The target was a DUF1828 domain-containing protein from Weeksellaceae, possibly a single domain of it: MKNILKPFTSIGEFRLNSLISDYSNIFNLIEDEYDNITNWTTYYVEGQDIILFVENKFIVSIKCKELCIYNNINLIKSSTDIFKTMNLNVQFDEEVYIDDFEIQKVYNVDSLGLQCWTNVNNIIVSIII

The starting binder was a nanobody (VHH) of 121 residues: QVQLVESGGGLVQPGGSLRLSCAASGIDISVASVGWYRQAPGKQRELVARSYIDGRTEYADSVKGRFTISRDNDKSTVYLQMNSLKPEDTAVYYCNIRLYHGGGHPIRRSWGQGTQVTVSS

The two are predicted to dock like this:
């Protein structure tokens, strides 16, 4: 299935601000522990490249790591320079540690309402709305 | 649910001062990076000041030495003291909060609705 990014709205079939229960009869959802820092509960969609973040039963953020289509281009594994070719501003936010050995960089593309996480060479490894 | 409500904006003469406040609810700002952004008419929103969890602060070059970000975690409030105001500081000022759990989870960003600051002689 294509993970088409619709800014501020959805990735693929998963919509921001929809009830997580709308998806439980269609997809096998795997619930992770509640995060008391963000107040979010994480749901993995088994067999799919989608991670859902939920607050008070509503989807508030959606992450994909392998396929995210915008303007017929897969953003994953593209350089952040792809946004400049689209005449979009990309703002560096910070470096973050994923684990003991992996550093990623976070960029914001506010006109699309997304976070862009990259490796140290600015190659996109995940997209989040 | 997270809510950020800015206050303290207004009309001020050049050289004057204003203190902006941002009341946060539904979130523990002691574990958050907090900041102020501004957007002037016809311009993109830009960072003004940020206060990191570890106590570091960051300022736009155009406001260094004039503006001071601070916070009171117990009152869940973020402040921006703006001194020596210039006409170029005229903008809508937005409070912003950023939360990061770690482990590759998204940074949660929350925005207020903004407060107008106008510096005019």
């Amino acid at each position: 299935m294509k993970n088409i990014l619709k800014p501020f709205t959805s990735i693929g079939e998963f919509r921001l601000n929809s009830l997580i229960s709308d998806y439980s009869n269609i997809f096998n959802l795997i619930e992770d522990e509640y995060d008391n820092i963000t107040n979010w509960t994480t749901y993995y969609v088994e067999g799919q490249d989608i991670i859902l973040f939920v607050e008070n039963k509503f989807i508030v953020s959606i992450k994909c790591k392998e396929l995210c289509i915008y303007n017929n281009i897969n953003l994953i594994k593209s350089s952040t320079d792809i946004f400049k070719t689209m005449n979009l501003n990309v703002q560096f936010d910070e470096e973050v540690y994923i684990d003991d050995f992996e550093i990623q960089k976070v960029y914001n593309v506010d006109s699309l309402g997304l976070q862009c996480w990259t490796n140290v060479n600015n190659i996109i490894v995940s997209i989040i709305i | 649910q997270v809510q950020l409500v800015e206050s303290g904006g207004g009309l001020v003469q050049p050289g004057g001062s204003l203190r902006l406040s941002c009341a946060a609810s539904g979130i523990d700002i002691s574990v958050a990076s907090v900041g102020w952004y501004r957007q002037a008419p016809g311009k993109q929103r830009e960072l003004v000041a940020r206060s990191y969890i570890d106590g570091r602060t960051e300022y736009a070059d155009s406001v260094k030495g004039r503006f001071t970000i601070s916070r009171d975690n117990d009152k869940s409030t973020v402040y921006l003291q703006m001194n020596s105001l210039k006409p170029e500081d005229t903008a809508v000022y937005y409070c912003n909060i950023r939360l990061y759990h770690g482990g590759g989870h998204p940074i949660r960003r929350s925005w207020g609705q903004g407060t107008q600051v106008t510096v005019s002689s």

The site lay mostly on target strands, which carried aromatic residues (Phe53, Trp117), aliphatic ones (Val106, Ile128) and acids (Glu55, Asp93, Glu94). Loop residues such as Asp35, Thr38 and Trp40, and the helical Asp110, completed it. All structures and outcomes here were computed predictions, not measurements. Residues are numbered sequentially along each chain, without an antibody scheme. Every swap was made in the binder, on the best design so far, called the parent sequence.

The first step was Gly102Ser, in CDR3. The starting design had no reliable placement on the target, so the glycine had no assignable partner. Set against the parent sequence, the variant was predicted to bind less well. It too lacked a dependable pose, leaving no contacts to explain the result.

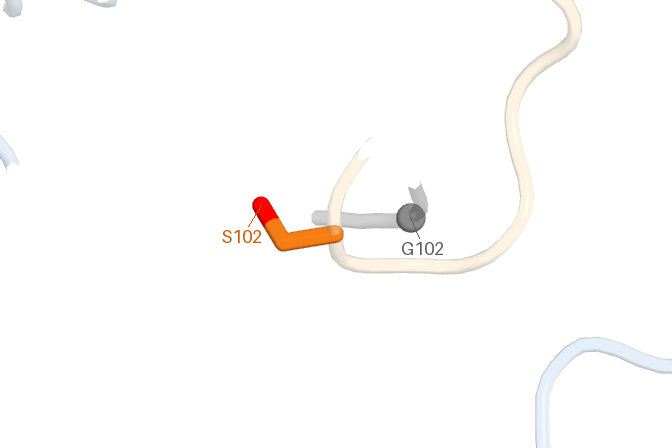
Gly102Ser, with the old binder laid onto the new pose and no target residue near enough to draw; close-ups show old side chains in gray, new ones in orange and target residues in blue. The close-ups each come from a single predicted structure, whose polar contacts are dashed; the text follows the consensus of the predictions, so the two can differ.

Tyr52Asn+His105Phe changed a CDR2 and a CDR3 residue, neither with known contacts. Weaker binding was expected of this variant. Its position remained uncertain, and the two effects could not be separated.

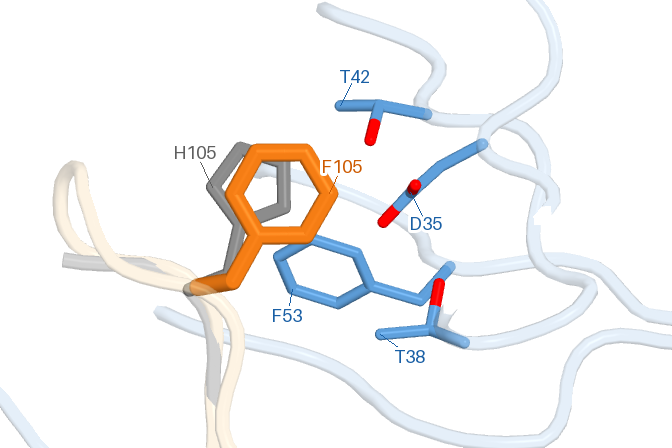
His105Phe, with target Asp35, Thr38, Thr42 and Phe53.

The next step examined Gly103Arg, at another CDR3 glycine without a defined partner. Predicted binding was diminished. Although the site offered acids, the added positive charge brought no settled pose.

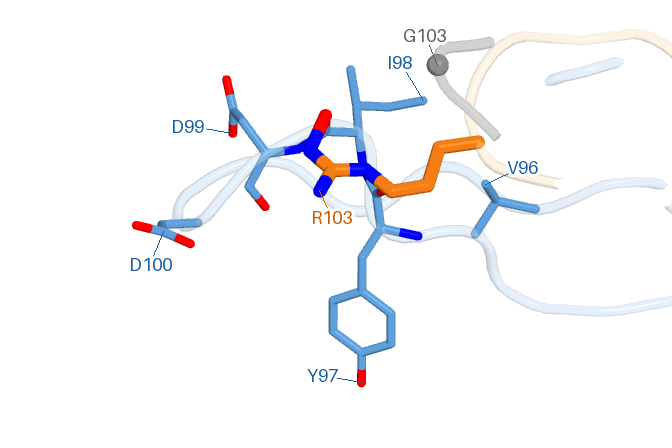
Gly103Arg, with the target stretch from Val96 to Asp100.

His101Asp put an acid in place of a CDR3 histidine whose contacts were unknown. In the model it disfavored complex formation. Repulsion from the target's acids was conceivable, but no trustworthy pose supported that reading.

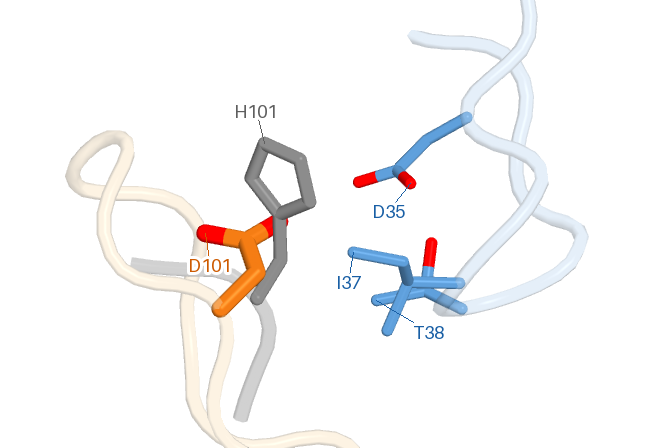
His101Asp, with target Asp35, Ile37 and Thr38.

Arg50Gly+Arg108Asn replaced arginines in CDR2 and CDR3, both without established partners. Computed binding was inferior to that of the parent sequence. The variant stayed unplaced, although shedding positive charge may have suited an acidic site poorly.

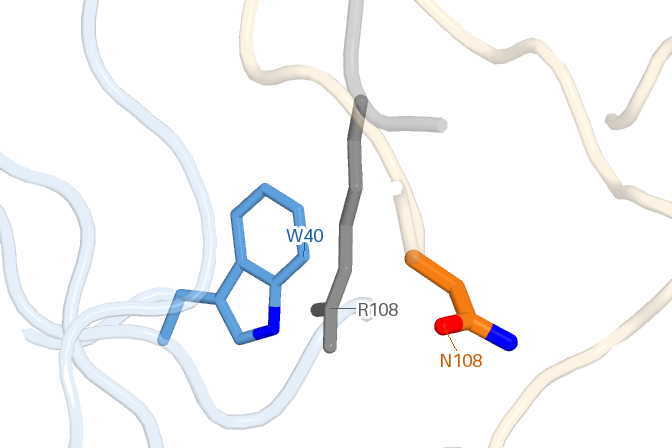
Arg108Asn, with target Trp40 and the old binder laid onto the new pose.

Leu99Met+Gly104Leu altered two CDR3 residues with no assignable contacts. The pair was expected to bind more weakly. The extra hydrophobic bulk found no dependable home on the target.

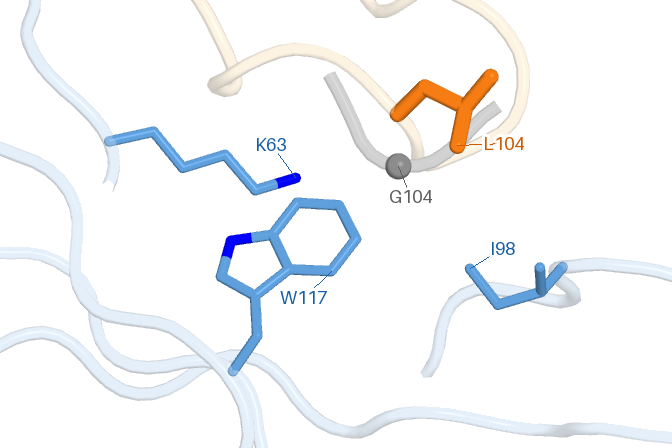
Gly104Leu, with target Lys63, Ile98 and Trp117.

Pro106Leu was then examined, at a CDR3 proline with no known partner. It reduced modelled binding. Removing the proline's backbone constraint in favor of leucine was not enough to define an interface.

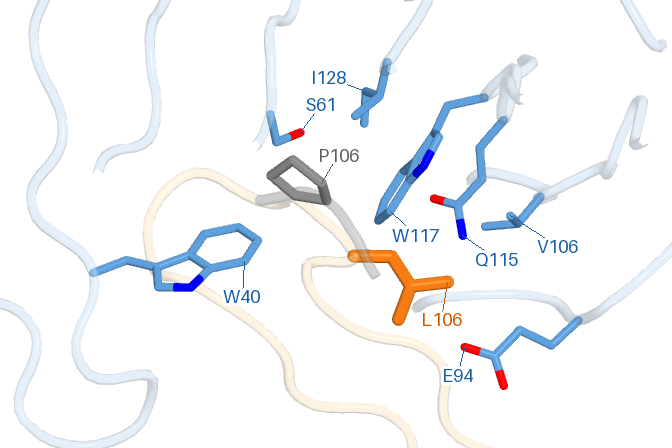
Pro106Leu, with target residues including Trp40, Trp117 and Ile128.

Ile107Leu+Arg109Tyr changed two more CDR3 residues of undetermined contacts. The combination likely disfavored complex formation. With the pose still in doubt, neither the altered branching nor the lost charge could be blamed.

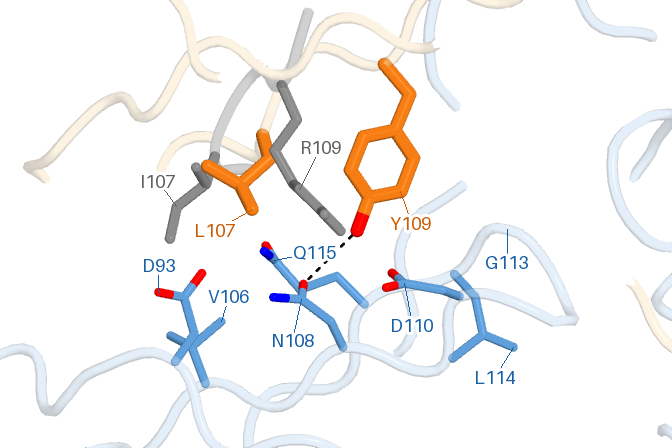
Ile107Leu+Arg109Tyr, with target residues including Val106, Asn108, Asp110 and Gln115.

Val31Ile+Arg98Val enlarged a CDR1 side chain and removed a CDR3 charge, where neither original had a defined partner. Predicted binding fell below that of the parent sequence. No reliable contacts emerged to say why.

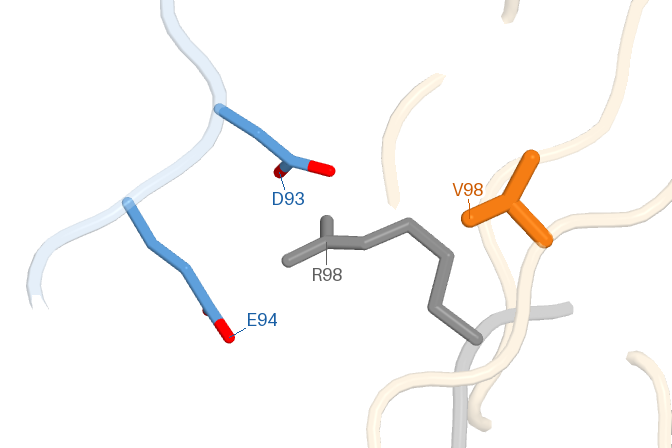
Arg98Val, with target Asp93 and Glu94.

Val31Tyr+Pro106Tyr placed aromatic rings at two of these unanchored positions. Weaker binding was predicted. The rings gave no secure placement, and the parent sequence was still the starting design.

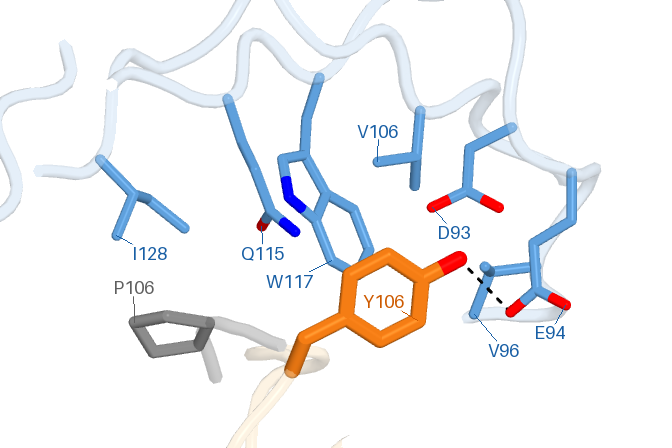
Pro106Tyr, with target residues including Glu94, Val106, Trp117 and Ile128.

The following step examined Gly102Ser+Pro106Val, again replacing CDR3 residues without assignable contacts. Predicted binding was greatly enhanced, and both swaps were carried forward. The binder now had a defined pose, with its Val106 resting against target Trp40, Phe53 and Ile128, while Ser102 made no consistent contact. A compact, β-branched side chain plausibly fitted this hydrophobic patch better than proline or the larger leucine and tyrosine. Serine alone had not helped, which pointed toward the valine, but valine was never tested alone and the two may have acted together.

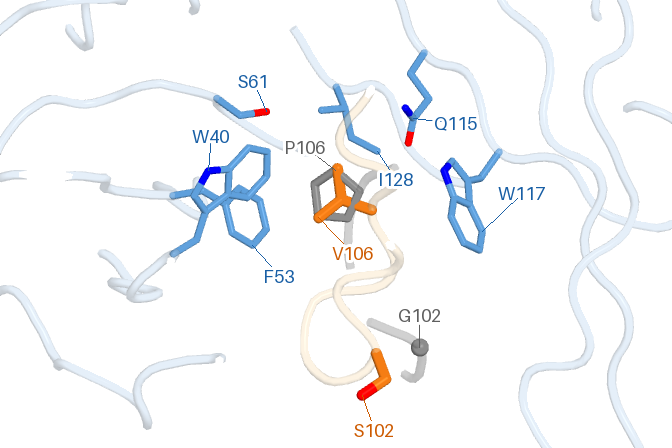
Gly102Ser+Pro106Val, with target residues including Trp40, Phe53, Trp117 and Ile128.

Tyr100Asn+Arg108Met was made on this new parent sequence. Binder Tyr100 had packed against target Glu94 and hydrogen-bonded to it. Binder Arg108 had formed a salt bridge with target Glu55, hydrogen-bonded to the Thr38 backbone and lain against Thr38 and Trp40. The swaps were predicted to disfavor complex formation strongly, and the defined pose was lost. Methionine could replace neither the arginine's charge nor its hydrogen bonding, and asparagine lacked the tyrosine's reach; either loss may have mattered.

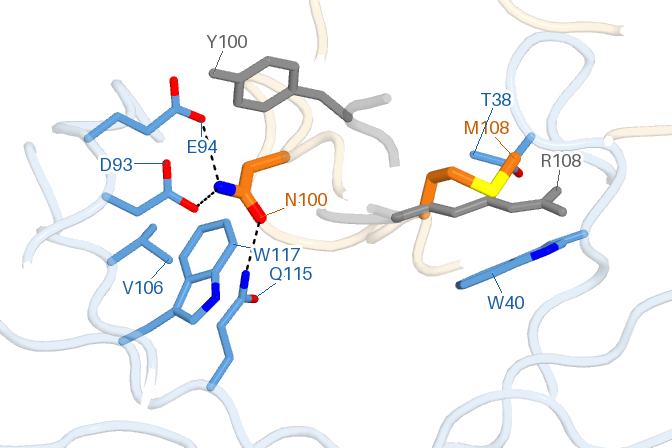
Tyr100Asn+Arg108Met, with target residues including Thr38, Trp40, Asp93 and Glu94.

Arg50Trp+Val106Ile replaced an arginine that had engaged target Asp93 through a salt bridge and a backbone hydrogen bond, along with the valine on the hydrophobic patch. Against the parent sequence, computed binding was far inferior. The variant could no longer be placed reliably. Tryptophan may have been too bulky beside the acid, or isoleucine too large for the patch, but the pair did not distinguish these causes.

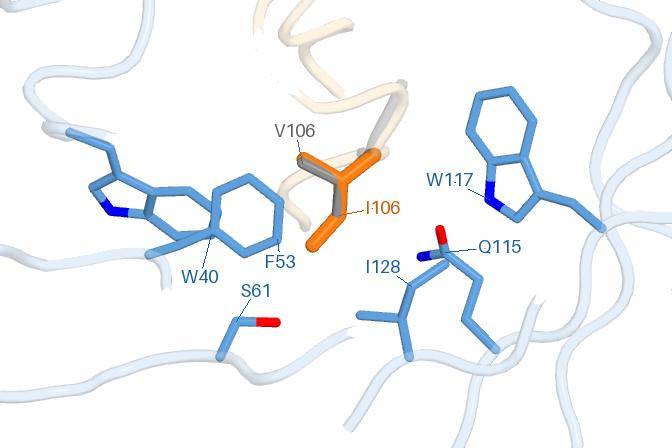
Val106Ile, with target residues including Trp40, Phe53, Trp117 and Ile128.

In Arg98Leu+Arg109Tyr, the first arginine had formed salt bridges with target Asp93 and Glu94, and the second had paired with target Asp110 while packing against Asn108. Much weaker binding was expected, and the pose again became uncertain. Neutral side chains presumably left these acids uncompensated, in keeping with the earlier steps that removed either charge.

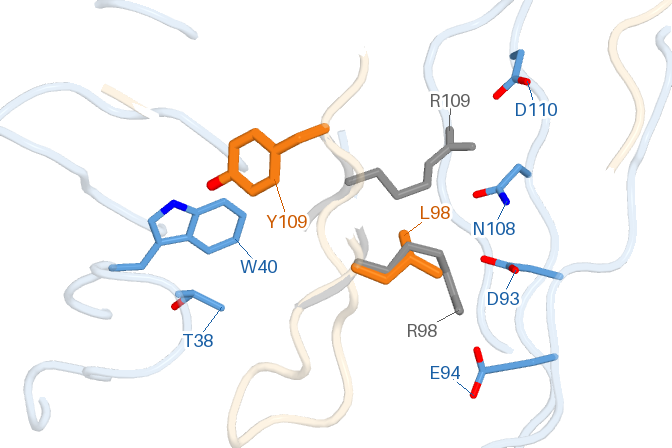
Arg98Leu+Arg109Tyr laid onto the earlier design's pose, with target residues including Asp93, Glu94, Asn108 and Asp110.

Tyr52Arg+His105Ala was examined next. Binder Tyr52 had only grazed target Glu94, while His105 had packed against target Ile98 and Trp117 and hydrogen-bonded through its backbone to Lys63. Modelled binding was sharply diminished. Arg52 gained a salt bridge to Glu94, and Ala105 kept the Lys63 bond and the Trp117 contact but no longer reached Ile98. The lost packing may have been costly, or the new arginine may have crowded an acid already served by binder Arg98 and Tyr100. An added salt bridge was evidently no guarantee of a better design.

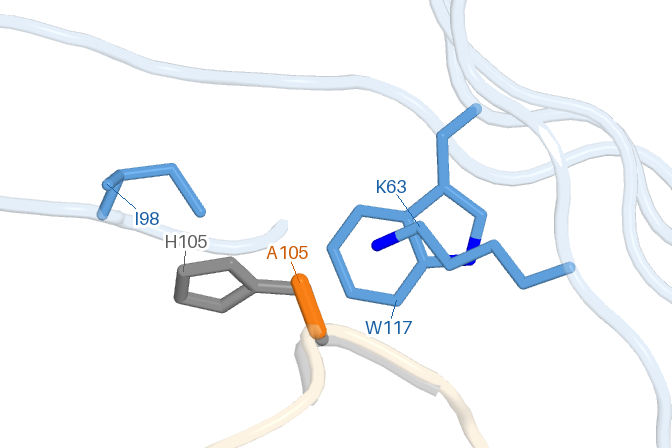
His105Ala, with target Lys63, Ile98 and Trp117.

Arg98Lys exchanged one basic residue for another at the position bridging target Asp93 and Glu94. It was predicted to favor complex formation and was retained. Lys98 kept both salt bridges, unlike what could be expected of valine or leucine. Elsewhere, binder Arg109 gained a hydrogen bond to target Asn108, and binder Arg50 lost its contacts with Asp93. The slimmer lysine may have let the loop settle differently while preserving the charge, though these contacts did not fully explain the gain.

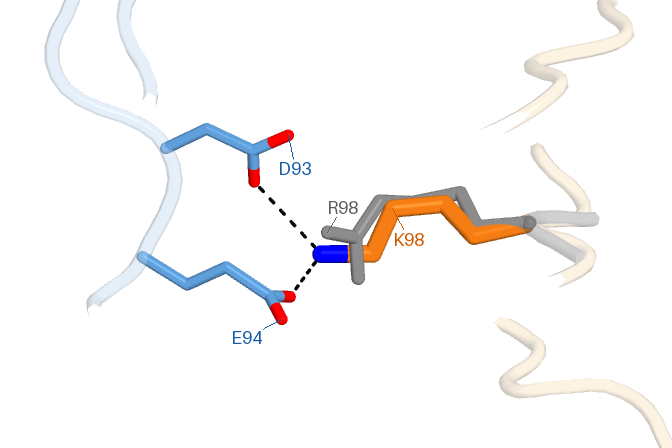
Arg98Lys, with target Asp93 and Glu94.

The best design was therefore Arg98Lys+Gly102Ser+Pro106Val, with a confidently modelled interface and far better predicted binding than the start: QVQLVESGGGLVQPGGSLRLSCAASGIDISVASVGWYRQAPGKQRELVARSYIDGRTEYADSVKGRFTISRDNDKSTVYLQMNSLKPEDTAVYYCNIKLYHSGGHVIRRSWGQGTQVTVSS

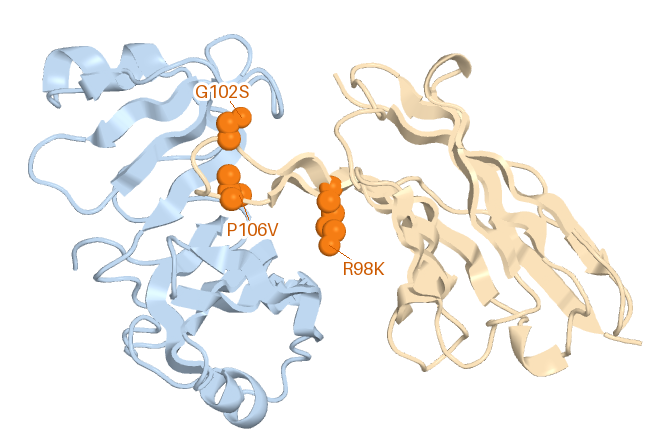
The whole final complex, with the target in pale blue, the binder in pale orange and the side chains that differ from the start as orange spheres.

Taken together, the predictions favored a binder whose CDR3 supplied a small hydrophobic center surrounded by basic and hydrogen-bonding residues. The center was valine at binder position 106, against target Trp40, Phe53 and Ile128, with binder Ile107 beside it on target Val106 and Trp117. Positive charge was favored at position 98, preferably lysine, facing target Asp93 and Glu94, and the final model paired binder Arg108 with Glu55 and Arg109 with Asp110.

Polar side chains completed that interface. Binder Tyr100 hydrogen-bonded to target Glu94, His101 to Thr42, Ser102 to Asp35, and His105 to Tyr44, with both histidines also lying against Phe53. At the margins, binder Val31 and Leu99 touched target Ile37, and framework Gln44 and Arg45 reached target Asn89 and Gln91, respectively.

The predictions argued against proline or anything larger than valine at binder position 106, an acid at 101, neutral residues at 98, 108 and 109, and smaller side chains at 100 and 105. Most of these warnings came from paired swaps or uncertain poses, so they were firmer as an overall pattern than for any single position.